# Shaping a minibinder against a Nudix hydrolase

The surface we set out to examine was a patch of β-strands, with loops on one side and a short stretch of helix on the other, where aromatic, polar and charged side chains lay close together. It belonged to a Nudix hydrolase domain-containing protein from Fusobacteriota, and an 80-residue minibinder covered it with two helices and their connecting loop.

Target sequence: MKLLDIPSLKFLKVGVDSDPLNNNNLEYLEKQNAISALIVNYAGDKVLFVNQYRAGVHNYIYEVPAGLIDEGEEPIHALEREVREETGYRREDYDIIYDSNTGFLVSPGYTTEKIYVYIIKLKSDDIVPLELDLDETENLYTRWIDIRDAGKLTLDMKTIFSLHIYANIIR

Starting binder: SKFAKMTDEELMMEYFKLEHEFFDRFGNPARTNYTKKEKALAAKVDSLEYLLWSDLLSDDEKRDLAVEIADFMEDALENN

This is the structural model for those sequences.
């Protein structure tokens, strides 16, 4: 396999791999892995979504907080950093109630990306998150959503998957 | 209203764009310095969207409500 040099692409890295049985070239995206976090309030009746623009749908969607894992960073550290950055909640504010450990493949036909899935639960509904002054270039907000409605608001697979995992946990 | 004249696909795209701007400005829990008026704007849209997402309305009633909410959000953004 090899990465293609495409100077017009600033963020996407395109690779080519070969099927060992027929030598067909298979194009794919080389990507950093990511984490995602379904954040549940202490009462267990609300989840915290983010809303942001996604180029793949040409619009804003609701989804769980998520972010790329930095080079050399462990997934758990990326979780703490991304939750703090996007929501203002600190590690001491929550318990981790689900950890995927090895992560999940996002779309292995087209990308190397894995998402390490977490579900975290706030220790109290009285916790005031740290106030965030979002960078003017950041276009993301958070919103608490009633868990009964959460699955109706989005088609994002990692979000729907996380909601199903949580439903199985609380049986 | 201009939203009432849109196809369903156009309305959905414009609604999500408008909703993002509205809640970023008036209803982002990562911000804590909202005025009483801003909190009331966010709370009203929250309540209407709870009804929109419910099973209480027909598809036609949901479309009419979505148009009403979009008009409200646009007016709020223009005048606040």
């Amino acid at each position: 396999m090899k990465l293609l040099d495409i100077p017009s692409l600033k963020f996407l890295k395109v690779g080519v791999d070969s099927d060992p049985l027929n030598n067909n070239n298979l194009e794919y995206l080389e990507k950093q892995n990511a984490i995602s976090a379904l954040i549940v309030n202490y009462a267990g009746d609300k989840v915290l979504f983010v809303n942001q623009y996604r180029a793949g749908v040409h619009n804003y969607i609701y989804e769980v907080p998520a972010g790329l894992i930095d080079e050399g960073e462990e997934p758990i550290h990326a979780l703490e950093r991304e939750v703090r950055e996007e929501t203002g909640y600190r590690r001491e504010d929550y318990d981790i109630i689900y950890d995927s450990n090895t992560g999940f493949l996002v779309s292995p036909g087209y990308t190397t990306e894995k998402i390490y899935v977490y579900i975290i639960k706030l220790k109290s509904d009285d916790i005031v998150p740290l106030e965030l002054d979002l960078d003017e270039t950041e276009n993301l907000y958070t919103r608490w959503i009633d868990i009964r409605d959460a699955g109706k608001l989005t088609l994002d697979m990692k979000t729907i998957f996380s909601l199903h995992i949580y439903a199985n946990i609380i049986r | 209203s201009k939203f009432a004249k849109m196809t369903d696909e156009e309305l959905m795209m414009e609604y999500f764009k408008l909703e993002h701007e509205f809640f970023d400005r008036f209803g982002n829990p990562a911000r804590t310095n909202y005025t009483k008026k801003e909190k009331a704007l966010a709370a009203k849209v929250d309540s209407l969207e709870y009804l929109l997402w419910s099973d209480l309305l027909s598809d036609d009633e949901k479309r009419d409500l979505a148009v009403e909410i979009a008009d409200f959000m646009e007016d709020a953004l223009e005048n606040n």

Every structure and binding outcome here was predicted by computer, and none was measured. Each variant was built on the best design so far, which I'll call the baseline, and all mutations were in the binder.

## Asp24 to Ala and Tyr50 to Phe

The variant with Asp24 to Ala and Tyr50 to Phe was predicted to bind about as well as the baseline. On the first helix, Asp24 had rested against target Tyr141, which alanine only grazed. On the second, either ring at position 50 merely brushed target Arg148 and Asp149, so apparently little was given up.

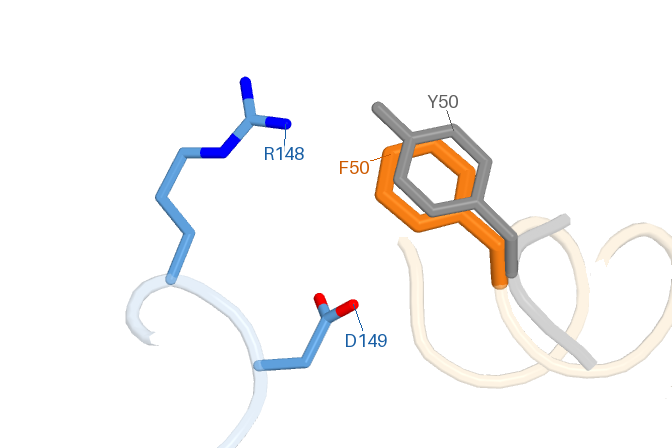
Tyr50 to Phe, with the old side chain gray, the new one orange, and target Arg148 and Asp149 blue. Only one of the repeated predictions is pictured each time, with dashes for its possible hydrogen bonds; the text counts only contacts that most of the models share.

## Glu49 to Asn

My read on Glu49 to Asn was a large loss in predicted affinity. Glu49, on the second helix, had formed a salt bridge with target Arg143, and the variant could not be placed reliably on the target. A shorter, neutral side chain presumably could not sustain that pairing.

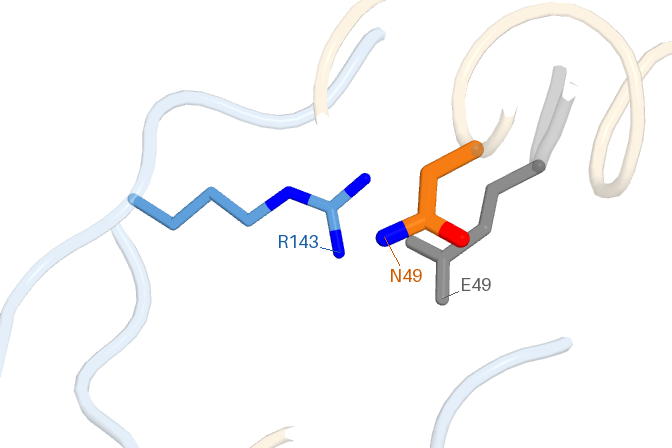
Glu49 to Asn, with target Arg143.

## His20 to Ser and Phe23 to Trp

The computed binding verdict on His20 to Ser with Phe23 to Trp: much worse. His20 had hydrogen-bonded to target Asn51 and Asn139, while Phe23 lay against target Tyr141 and Arg143. With one first-helix side chain shrunk and the other enlarged, no dependable complex emerged, and either could have been responsible.

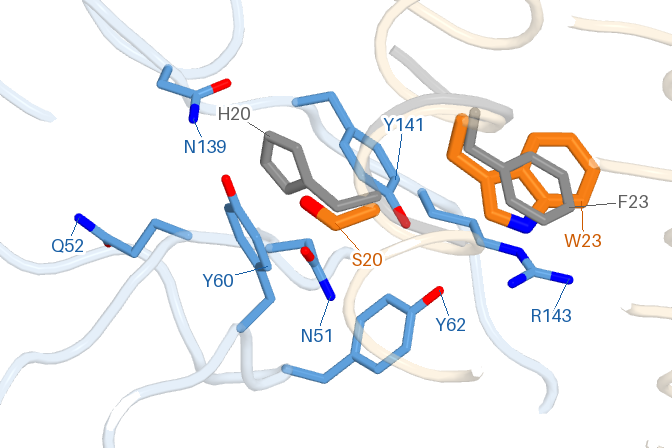
His20 to Ser and Phe23 to Trp, overlaid on the earlier pose, with target Asn51, Asn139, Tyr141 and Arg143.

## Phe16 to Tyr

The Phe16 to Tyr variant was expected to bind more tightly, and it became the baseline. Both rings leaned from the first helix onto target Asn59, so local contacts did not explain the gain. Farther away, binder Tyr50 acquired a hydrogen bond to the backbone of target Asp146, while binder Trp53 left target Asp149.

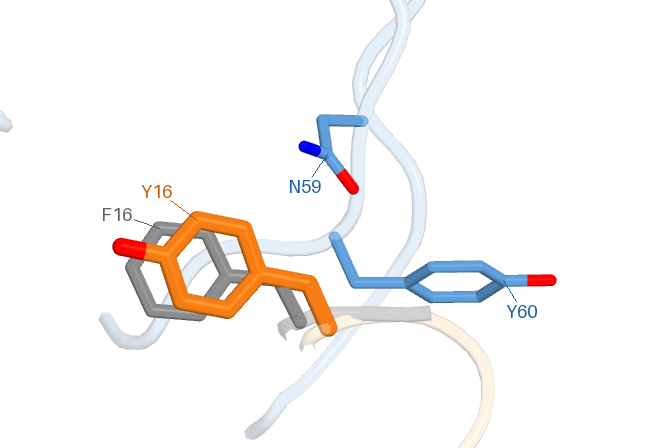
Phe16 to Tyr, with target Asn59 and Tyr60.

## Asp24 to Lys and Tyr50 to Lys

I read Asp24 to Lys with Tyr50 to Lys as a gain in predicted affinity, and both were kept. Lys24 still lay against target Tyr141. Lys50 traded tyrosine's hydrogen bond and packing for salt bridges with target Asp146 and Asp149. Matching that acidic pair was a plausible reason, although neither lysine was tested alone.

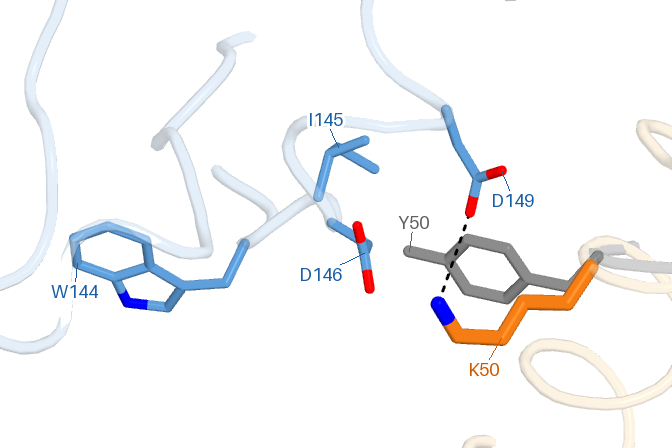
Tyr50 to Lys, with target Asp146 and Asp149.

## Ala30 to Leu and Arg31 to Gln

For Ala30 to Leu with Arg31 to Gln, modelled binding held steady, and the baseline stayed. In the binder's loop, leucine kept alanine's contact with target Leu132 and added Thr87 and Pro129, while glutamine lost arginine's contact with target Leu134. The effects may have cancelled, or both may have been small.

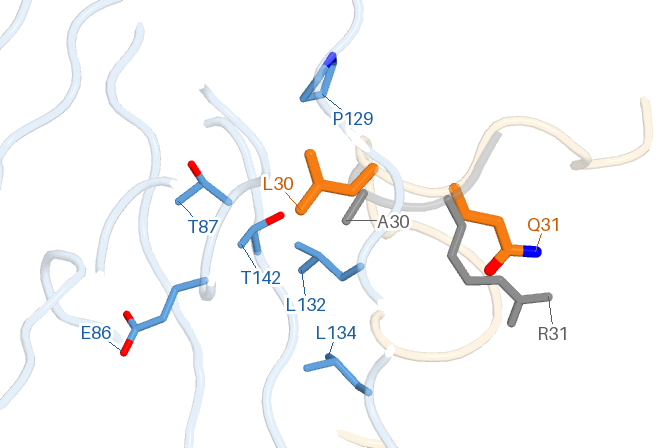
Ala30 to Leu and Arg31 to Gln, with target Thr87, Pro129, Leu132 and Leu134.

## Glu19 to Asn

The Glu19 to Asn variant was predicted to bind less tightly than the baseline. From the first helix, Glu19 had made a hydrogen bond to target Tyr62 and a salt bridge to Arg143. Asparagine hydrogen-bonded to target Tyr62 and Tyr141, but these neutral interactions apparently could not replace the charge pair.

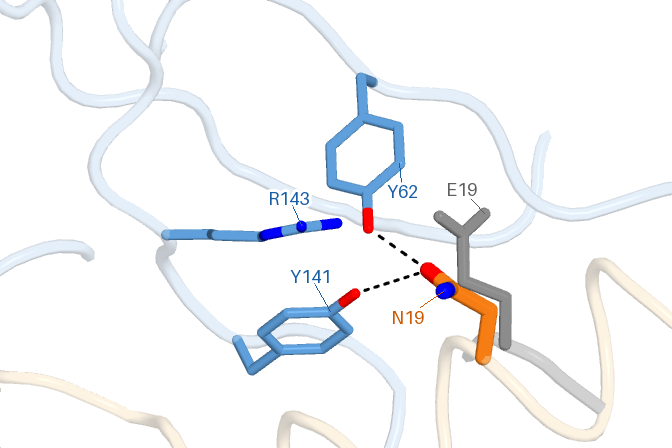
Glu19 to Asn, with target Tyr62, Tyr141 and Arg143.

## Tyr16 to Asn and Arg31 to Ile

My reading of Tyr16 to Asn with Arg31 to Ile was a rise in computed affinity, and both entered the baseline. Where tyrosine had only touched target Asn59, the compact amide also made a hydrogen bond. Ile31 gave up target Leu134 and found no lasting partner. That pointed toward Asn16, without isolating it.

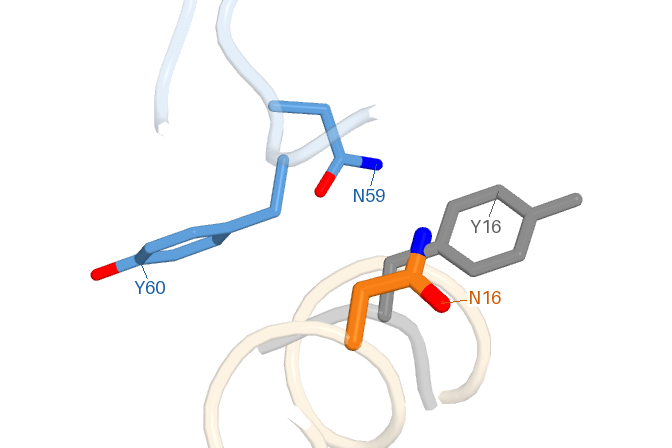
Tyr16 to Asn, with target Asn59 and Tyr60.

## Glu19 to Phe and Trp53 to Tyr

The verdict on Glu19 to Phe with Trp53 to Tyr: predicted binding fell sharply. Phe19 lay against target Tyr141 and Arg143, but offered neither glutamate's salt bridge nor its hydrogen bond. On the second helix, the smaller Tyr53 kept target Leu153 and lost Asp149, and binder Lys50 parted from target Asp146. Several losses probably added up.

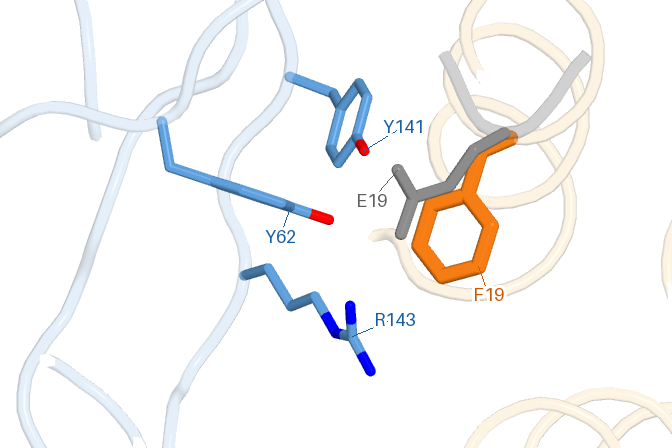
Glu19 to Phe, with target Tyr62, Tyr141 and Arg143.

## Glu19 to Asn and Lys24 to Arg

The variant combining Glu19 to Asn with Lys24 to Arg was expected to bind more weakly. Asn19 again lacked the bridge to target Arg143, and Arg24 stayed on target Tyr141 without lysine's hydrogen bond to Asn139. Since Asn19 had already hurt on its own, arginine was not necessarily to blame.

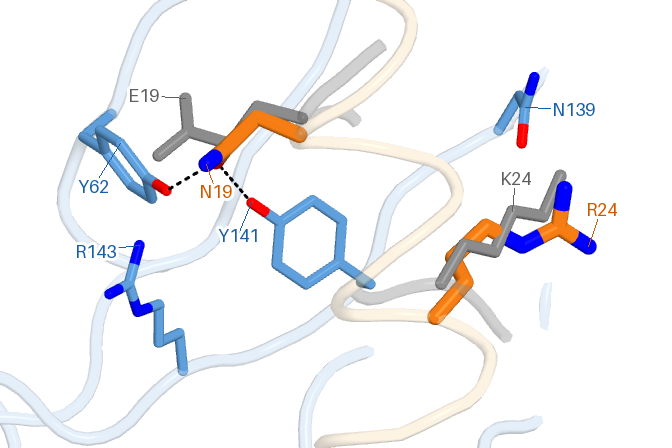
Glu19 to Asn and Lys24 to Arg, with target Tyr62, Asn139, Tyr141 and Arg143.

## Lys17 to Phe and His20 to Leu

I took Lys17 to Phe with His20 to Leu as a loss in modelled affinity. Position 17, on the first helix, met target Tyr60 either way. Leu20 retained target Tyr60 and Tyr141, but lost histidine's contact with Leu140 and its hydrogen bonds to Asn51 and Asn139. Leucine may have fitted this site less well than a flat ring.

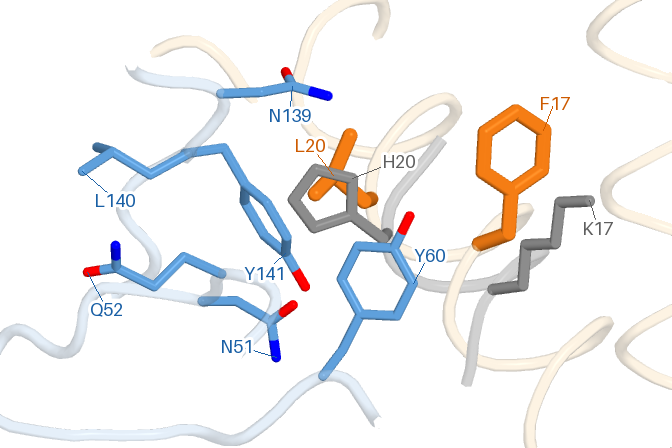
His20 to Leu and Lys17 to Phe, with target Asn51, Tyr60, Asn139 and Tyr141.

## Asn16 to Phe and His20 to Phe

For Asn16 to Phe with His20 to Phe, computed binding worsened. Phe16 touched target Asn59 without hydrogen-bonding to it. Phe20 sat among histidine's former neighbours, but could not hydrogen-bond to target Asn51 or Asn139. Both mutations removed polar interactions, and this pair alone could not tell us which mattered.

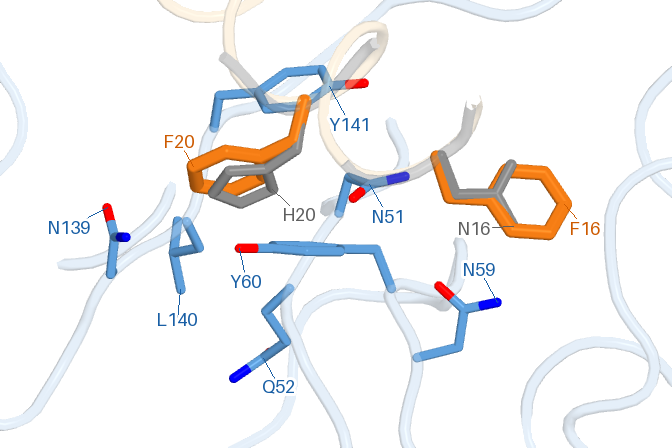
His20 to Phe and Asn16 to Phe, with target Asn51, Asn59, Tyr60 and Asn139.

## Lys17 to Arg

The Lys17 to Arg variant was predicted to bind about as tightly as the baseline, and was not kept. Both long, positively charged side chains lay against target Tyr60, which seemed to accept either.

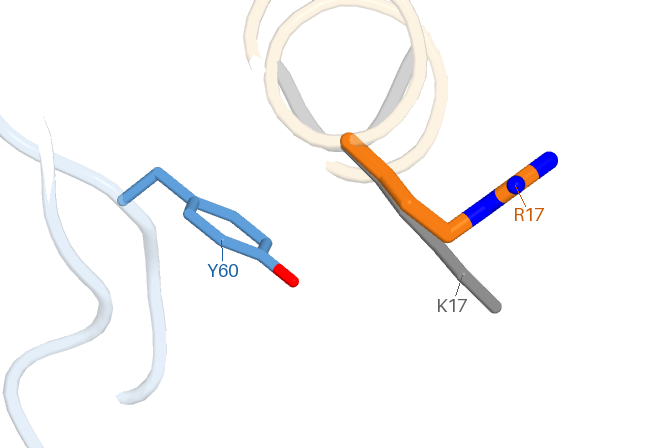
Lys17 to Arg, with target Tyr60.

## Met12 to Asp

My read on Met12 to Asp was a gain in predicted affinity, making this the new baseline. Methionine, on the first helix, had only skimmed target Asn59, whereas aspartate hydrogen-bonded to it. A carboxylate is a good acceptor, which likely suited that polar spot. Binder His20 also gained a hydrogen bond to the backbone of target Asn51.

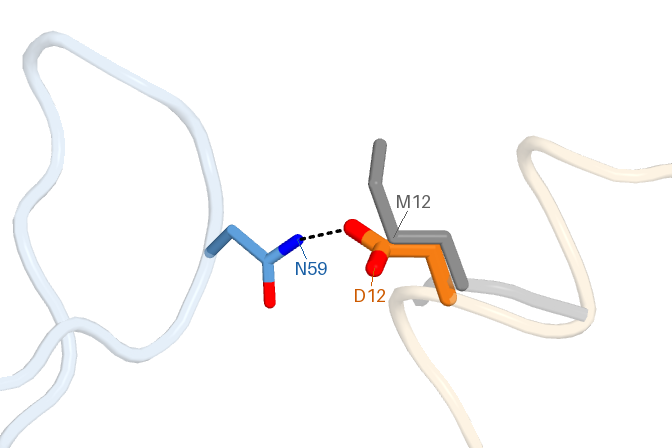
Met12 to Asp, with target Asn59.

## Glu21 to Arg and Ala30 to Ile

The modelled binding verdict on Glu21 to Arg with Ala30 to Ile: worse. Arg21 lost glutamate's faint contact with target Asn139. In the binder's loop, position 30 moved from target Pro129 and Glu131 to Thr87, Leu132 and Leu134. Binder Met13 and Asn16 also lost target Tyr53 and Tyr60, respectively, suggesting that the first helix had been disturbed.

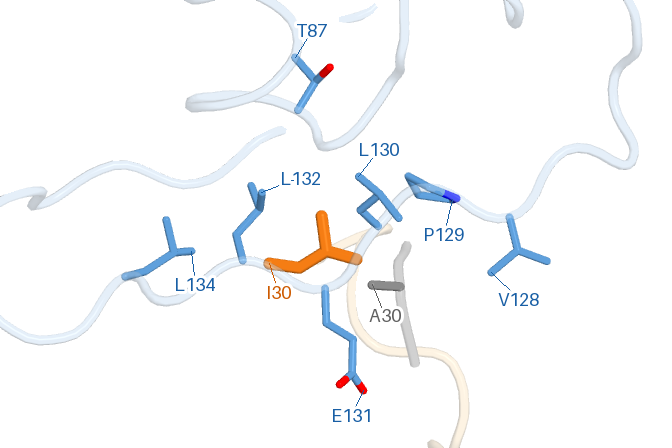
Ala30 to Ile, with target Thr87, Pro129, Glu131, Leu132 and Leu134.

## Pro29 to Tyr

The Pro29 to Tyr variant was expected to bind less tightly. Proline had rested on target Pro129; tyrosine also reached target Leu48, Tyr89, Thr142 and Trp144, with hydrogen bonds to Tyr89 and, backbone to backbone, Thr142. Yet binder Met13, Asn16 and His20 each gave up an interaction. Perhaps seating a bulky ring in the loop came at the first helix's expense.

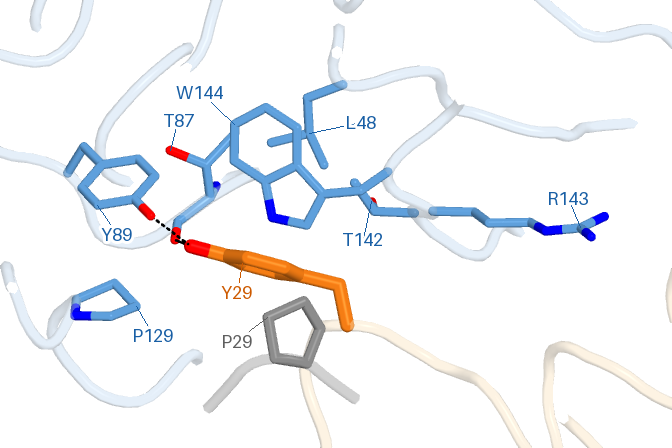
Pro29 to Tyr, with target Leu48, Tyr89, Pro129, Thr142 and Trp144.

## His20 to Phe

I read His20 to Phe alone as no real difference in predicted affinity, so histidine stayed. Phenylalanine lost the hydrogen bonds but nestled among target Asn51, Tyr60, Asn139, Leu140 and Tyr141. A flat ring therefore seemed sufficient, which cast suspicion on Asn16 to Phe in the earlier pair.

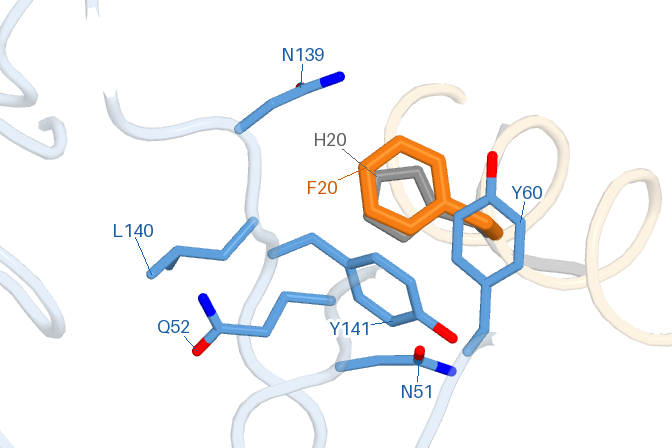
His20 to Phe, with target Asn51, Tyr60, Asn139, Leu140 and Tyr141.

## Asp46 to Glu

For Asp46 to Glu, computed binding was steady, and the baseline stood. Aspartate, on the second helix, had formed a salt bridge with target Arg143, which the longer glutamate scarcely touched. Binder Glu19 and Glu49 may have been partners enough for that arginine.

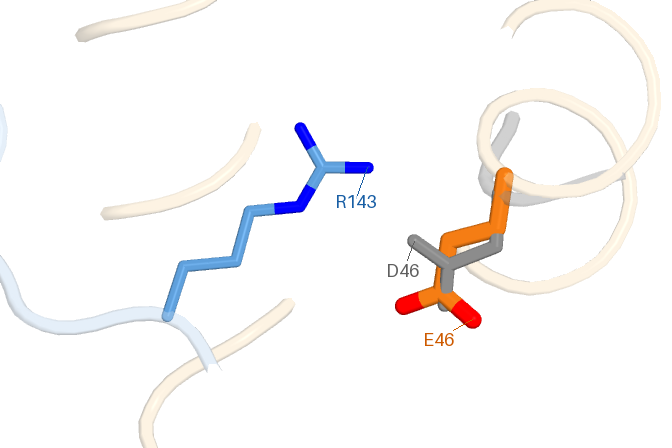
Asp46 to Glu, with target Arg143.

## The resulting binder

The best design was the Met12 to Asp variant, which also differed from the start by Phe16 to Asn, Asp24 to Lys, Arg31 to Ile and Tyr50 to Lys. It was predicted to bind far better than the start, with a confidently modelled interface.

Final binder: SKFAKMTDEELDMEYNKLEHEFFKRFGNPAITNYTKKEKALAAKVDSLEKLLWSDLLSDDEKRDLAVEIADFMEDALENN

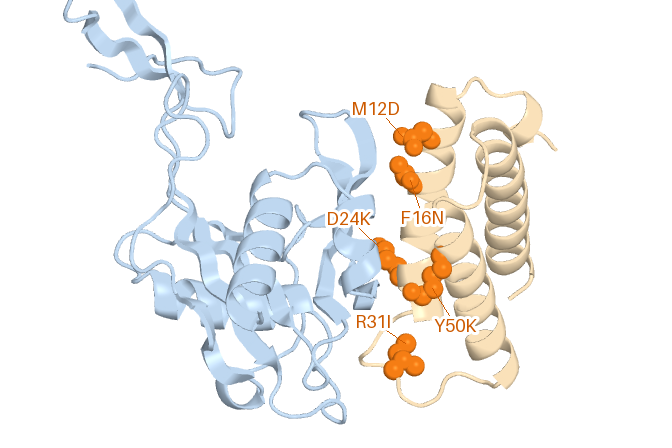
The final complex, with the target pale blue, the binder pale orange, and side chains that differ from the start as orange spheres.

## What this target wanted

The predictions favored glutamates at binder positions 19 and 49, both facing target Arg143; asparagine at either was costly, especially at 49. They favored a flat ring, histidine or phenylalanine, at binder position 20, beside target Tyr60 and Tyr141. Near target Asn59 they preferred small hydrogen-bonding side chains: binder Asp12 and probably Asn16. Lysine at binder position 50 appeared to suit target Asp146 and Asp149, though it shared its gain with Lys24.

Binder Phe23 and Trp53 looked worth preserving, although each was changed only alongside another mutation, while positions 17 and 46 tolerated conservative swaps. In the binder's loop, extra bulk at 29 or 30 brought no predicted benefit. The things to avoid were removing the glutamates' charge and adding loop contacts that loosened those of the first helix.